# Shaping a minibinder against a Bacteroidales lysozyme

A tryptophan stands out at this site on a lysozyme from Bacteroidales. It shares a loop with a tyrosine and a run of glycines, near helices rich in lysine. The binder has 65 residues and three helices.

Target sequence: MRTTTGTKNKIKQFEGLRLEAYVCAAGVCTIGYGHTTSVKPGDVITEAQADAFFESDIRAVENQVNALPLHLGQYQFDAVVSFCFNVGIGKFKKSTLYKKIRADAYDSSIPAEFKKWIYGGGKILPGLVIRREWEAKRYQGLTI

Starting binder: MSEEERKKVRKELAKALEEFEKEVKKWKKKNPGEDAIPHMEETEKEFPKLEKAQDRVVELLSKLQ

All structures here are computed rather than measured, as is every verdict on whether a change helps or harms binding. Each variant is built on the current lead, the best design so far.

## 1. M40Y

Binder M40, in the loop between the first two helices, rests against target K94. It would seem that M40Y leaves predicted affinity higher, and the variant becomes the current lead.

The tyrosine keeps that contact and reaches target K91 and S95, while binder D35 gains backbone hydrogen bonds to target G121 and G122. A broad ring probably suits the long hydrocarbon stems of the lysines.

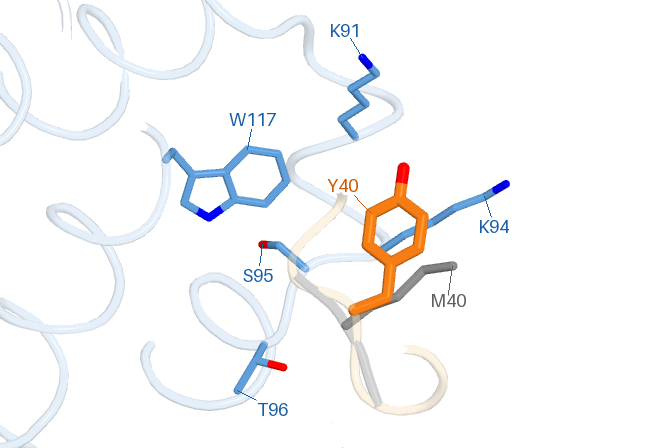
M40Y with target K91, K94, S95, T96 and W117, showing the old side chain in gray, the new one in orange and target residues in blue. In every panel, a dashed line is a polar contact in that particular model; some don't hold up in repeat predictions, and the text doesn't count them.

## 2. H39F

Binder H39, in the same loop, hydrogen-bonds to the backbone of target T96 and K116 and lies against K116 and W117. The H39F variant's predicted binding falls far short of the current lead's.

No reliable bound arrangement emerges. Phenylalanine keeps a ring but lacks histidine's nitrogens, so losing the side-chain bond to target K116 is a plausible cause.

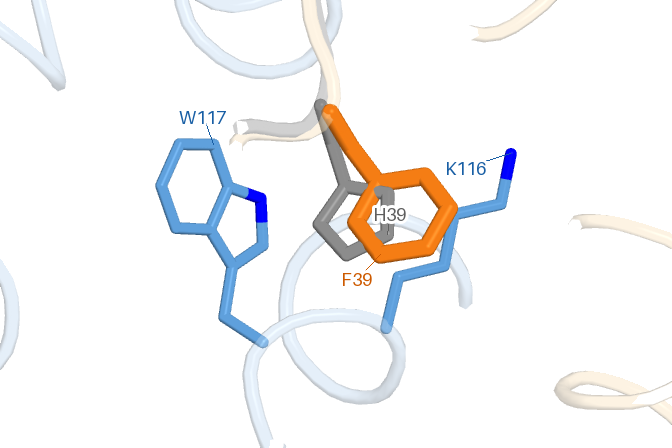
H39F beside target K116 and W117.

## 3. I37V

Binder I37 leans from the loop onto target Y119. If the binder takes on I37V, its engagement with the target is expected to be severely impaired.

Valine still meets Y119, but contacts shift elsewhere: binder H39 gains a hydrogen bond to target T96, binder E41 loses one, and binder E44 loses a salt bridge to target K116. Isoleucine's extra carbon may help seat the whole loop.

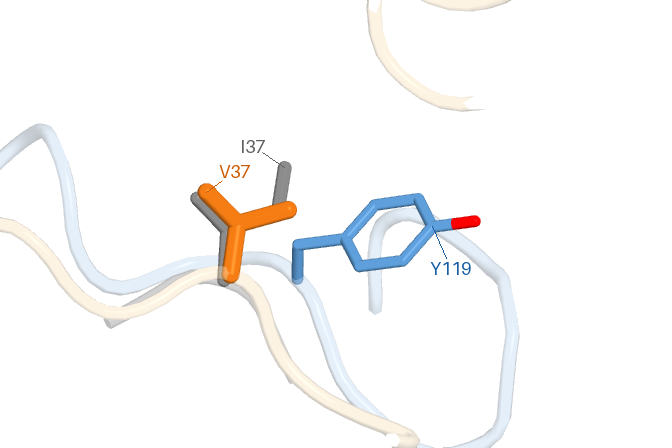
I37V beside target Y119.

## 4. A36L

The binder's loop residue A36 only grazes target K91, Y119 and G120. A36L is predicted to leave the binder less able to bind.

Leucine reaches target K91 and W117, but binder D35 loses its backbone bond to target G122. The added bulk may nudge the two loops out of alignment.

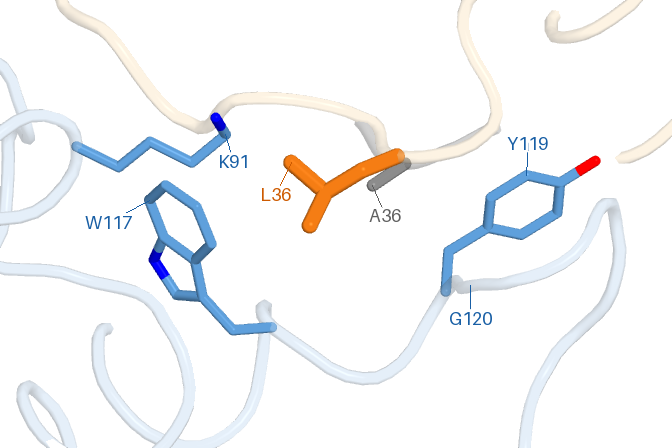
A36L among target K91, W117, Y119 and G120.

## 5. Q54K

Q54, on the binder's third helix, hydrogen-bonds to the backbone of target K116. With Q54K, computed affinity falls sharply.

The binder cannot be placed with confidence. Lysine probably fails to reproduce the amide's bond, and it would bring positive charge toward target K115 and K116.

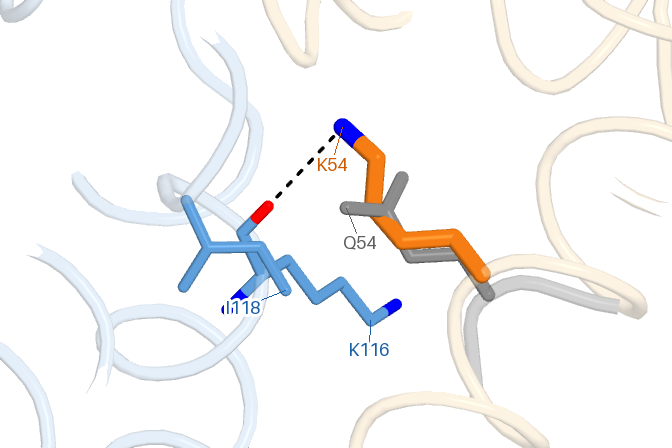
Q54K with target K116 and I118.

## 6. E51Y

Binder E51, also on the third helix, forms a salt bridge with target K116. Set against the current lead, E51Y comes out ahead in predicted binding and is carried forward with M40Y.

The tyrosine itself makes no lasting target contact. Elsewhere, binder Y40 reaches target W117, and binder H39 and S62 gain hydrogen bonds to target T96 and E133, respectively. Other contacts lapse, including binder E44's salt bridge to target K116. The benefit may come indirectly, from a shift in how the binder sits.

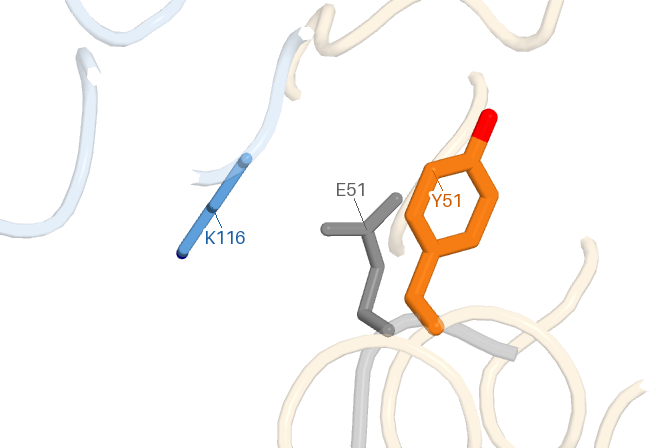
E51Y with target K116.

## 7. H39F

H39F is now made with Y51 present, where binder H39 bonds to target T96 and K116 and touches W117. It would seem to leave predicted affinity much lower again.

The modelled complex is unreliable, suggesting that the altered helix cannot make up for the lost histidine.

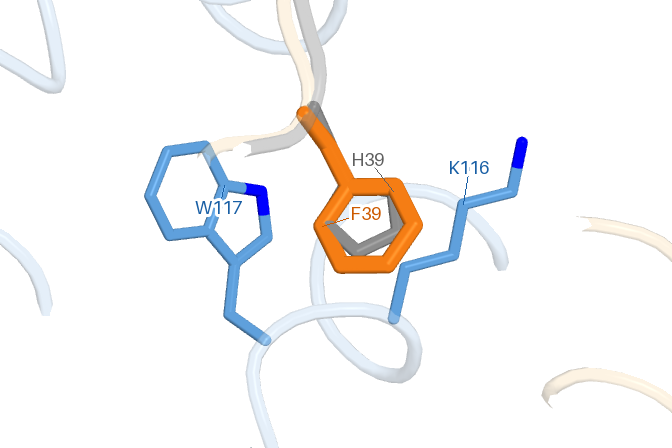
H39F near target K116 and W117.

## 8. D35S

The binder's loop residue D35 pairs its backbone with target G121 and G122. The D35S variant's modelled binding underperforms the current lead's.

Serine keeps these bonds, which need no particular side chain. Farther along the chain, binder S62 loses a hydrogen bond to target K115, but the local contacts do not explain the decline.

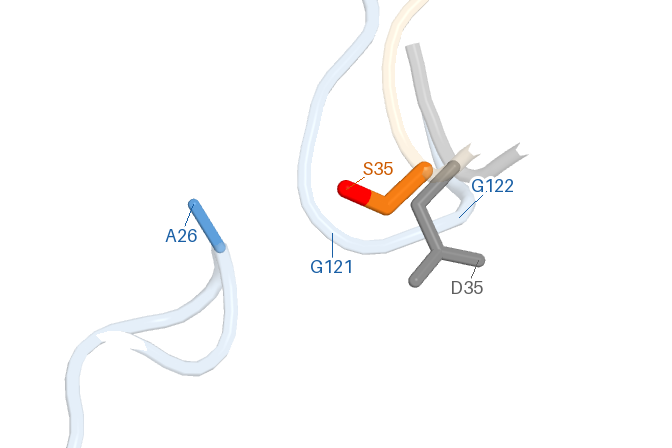
D35S with target A26, G121 and G122.

## 9. Y40A

Binder Y40 lies across target K94, S95 and W117. If the binder takes on Y40A, its engagement is predicted to be greatly weakened.

No convincing placement is found. Alanine's lone methyl group is presumably too small to cover the surface that the ring spans.

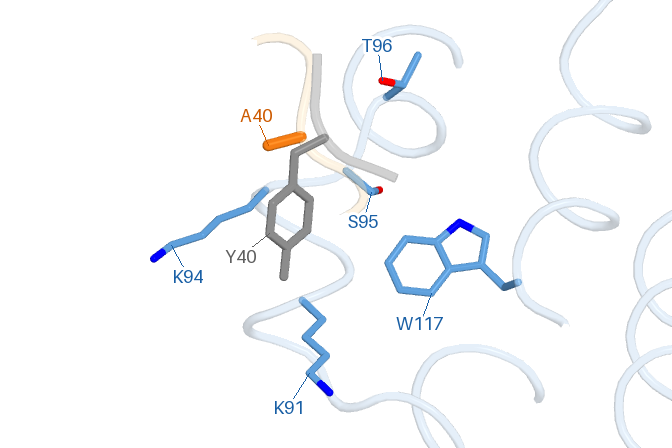
Y40A with target K91, K94, S95, T96 and W117.

## 10. P38F

P38, in the binder's loop, just brushes target W117. P38F is predicted to leave the binder better able to bind, and it joins M40Y and E51Y in the current lead.

Phenylalanine settles against target K91 and W117, and binder I37 gains a backbone hydrogen bond to target Y119. The ring likely supplies useful packing, while removing proline may free the backbone to pair. This variant cannot separate the two effects.

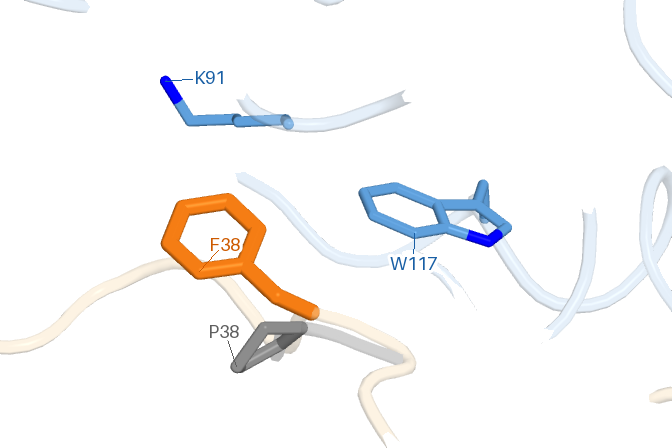
P38F beside target K91 and W117.

## 11. F20Y

F20, on the binder's first helix, presses against target Y119 and I124. With F20Y, predicted affinity drops steeply.

The complex is too uncertain to interpret. Tyrosine adds only a hydroxyl, which may lack room or a hydrogen-bond partner in this largely nonpolar patch.

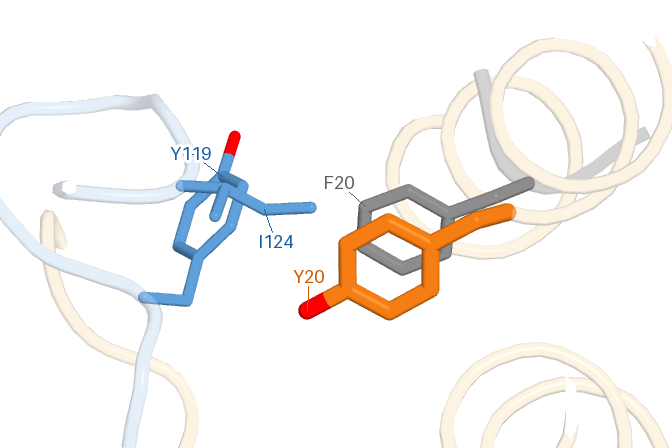
F20Y beside target Y119 and I124.

## 12. Y40Q

In the current lead, binder Y40 contacts target K91, K94, S95 and W117. Y40Q ranks far below that design in computed binding.

Glutamine only skims target K94 and T96. Some contacts appear elsewhere, but binder I37 and Q54 lose their bonds to the backbone of target Y119 and K116. A flexible polar chain seems unable to steady the interface as the ring does.

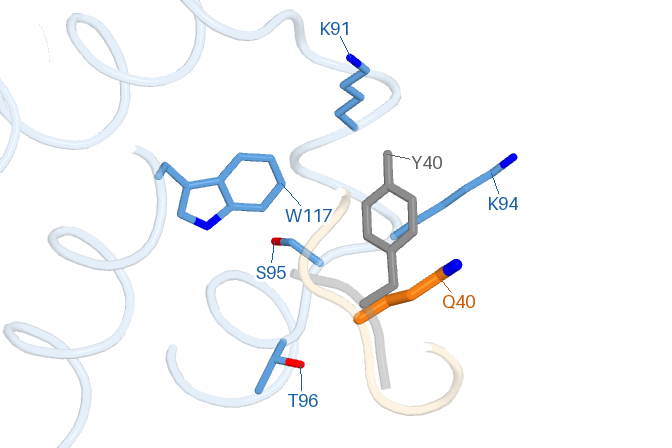
Y40Q among target K91, K94, S95, T96 and W117.

## 13. Y40D

Y40D puts a negative charge in place of the binder ring that lies against target K91 and K94. It would seem to leave predicted affinity far lower.

Aspartate hardly reaches target K94 and T96, and despite some gains elsewhere, binder D35 loses its pairing with target G121 and G122. Charge complementarity appears to be no substitute for packing here.

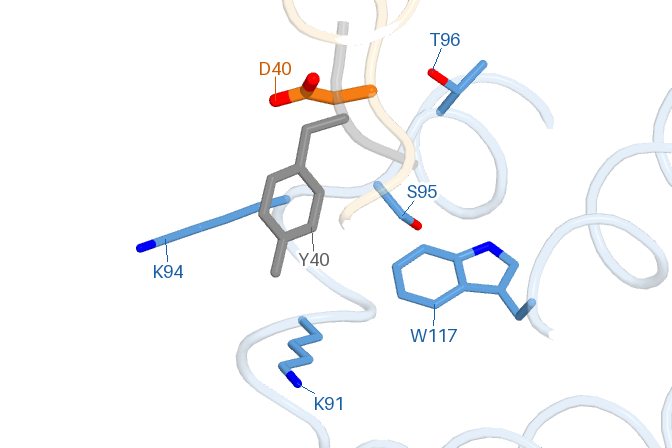
Y40D near target K91, K94, S95, T96 and W117.

## 14. P48S

Binder P48 sits in the third helix and has no persistent contact with the target. The P48S variant's predicted binding trails the current lead's by a wide margin.

No dependable complex results, and contacts offer no explanation. Proline's rigidity may help set the position of this helix.

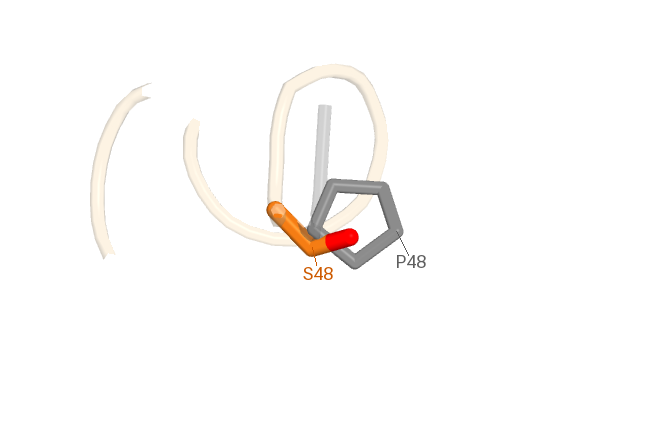
P48S, with no target residue close enough to be drawn.

## 15. H39F

With F38 now beside it, binder H39 still bonds to the backbone of target T96 and K116 and rests on W117. If this binder takes on H39F, its engagement is expected to suffer heavily.

Once more the placement is uncertain. The same result across different backgrounds supports a need for histidine's polar ring, although phenylalanine's larger size could also matter.

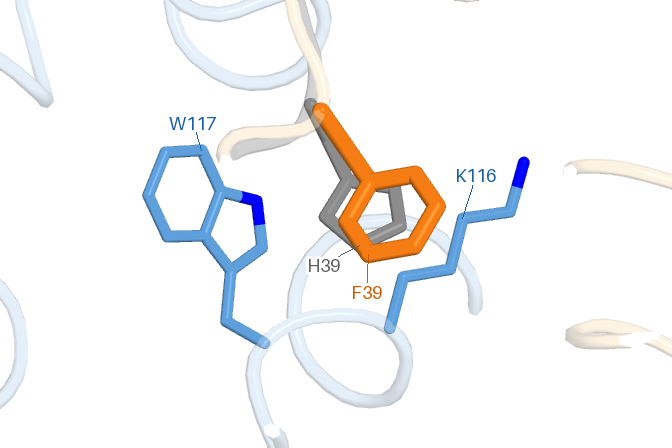
H39F with target K116 and W117.

## 16. Y40L

Y40L puts a branched nonpolar side chain where the binder's tyrosine spans target K91, K94, S95 and W117. It is predicted to leave the binder much less able to bind.

Of these partners, leucine keeps only K94, much like the starting methionine, and binder S62 loses its bond to target K115. Hydrophobicity alone seems insufficient without the ring's reach and flat face.

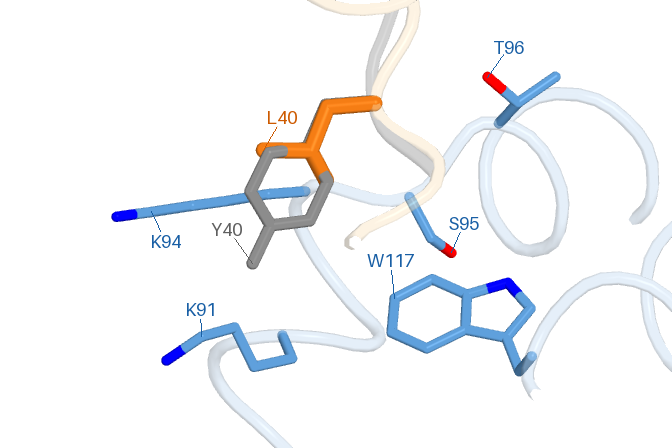
Y40L beside target K91, K94, S95, T96 and W117.

## What this target wants from a binder

The best design combines P38F, M40Y and E51Y. It is predicted to bind far better than the starting binder, with a confidently modelled interface.

Final binder: MSEEERKKVRKELAKALEEFEKEVKKWKKKNPGEDAIFHYEETEKEFPKLYKAQDRVVELLSKLQ

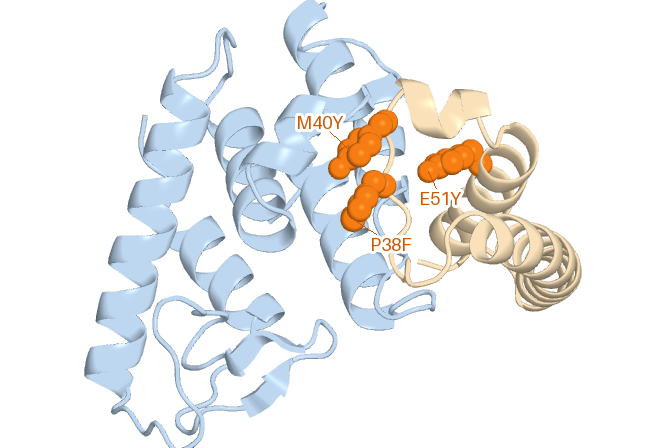
The final complex, with the target in pale blue, the binder in pale orange and the side chains changed by P38F, M40Y and E51Y as orange spheres.

The predictions favor an interface carried by binder positions 35 to 40, whose backbone pairs with target T96, Y119, G121 and G122. They prefer aromatic rings at 38 and 40 against target W117 and the nearby lysines, a hydrogen-bonding histidine at 39, isoleucine at 37, a small residue at 36, and aspartate over serine at 35.

Beyond this loop, they favor binder F20 on target Y119 and I124, a neutral amide at 54, proline at 48, and tyrosine over glutamate at 51. Binder E41 and D55 form salt bridges with target K99 and K116, though neither is varied here.

The predictions argue against smaller or nonaromatic side chains at binder position 40, phenylalanine at 39, a hydroxyl at 20 and lysine at 54. They also counsel caution with changes that look harmless, such as trimming binder I37 or replacing a proline away from the target surface.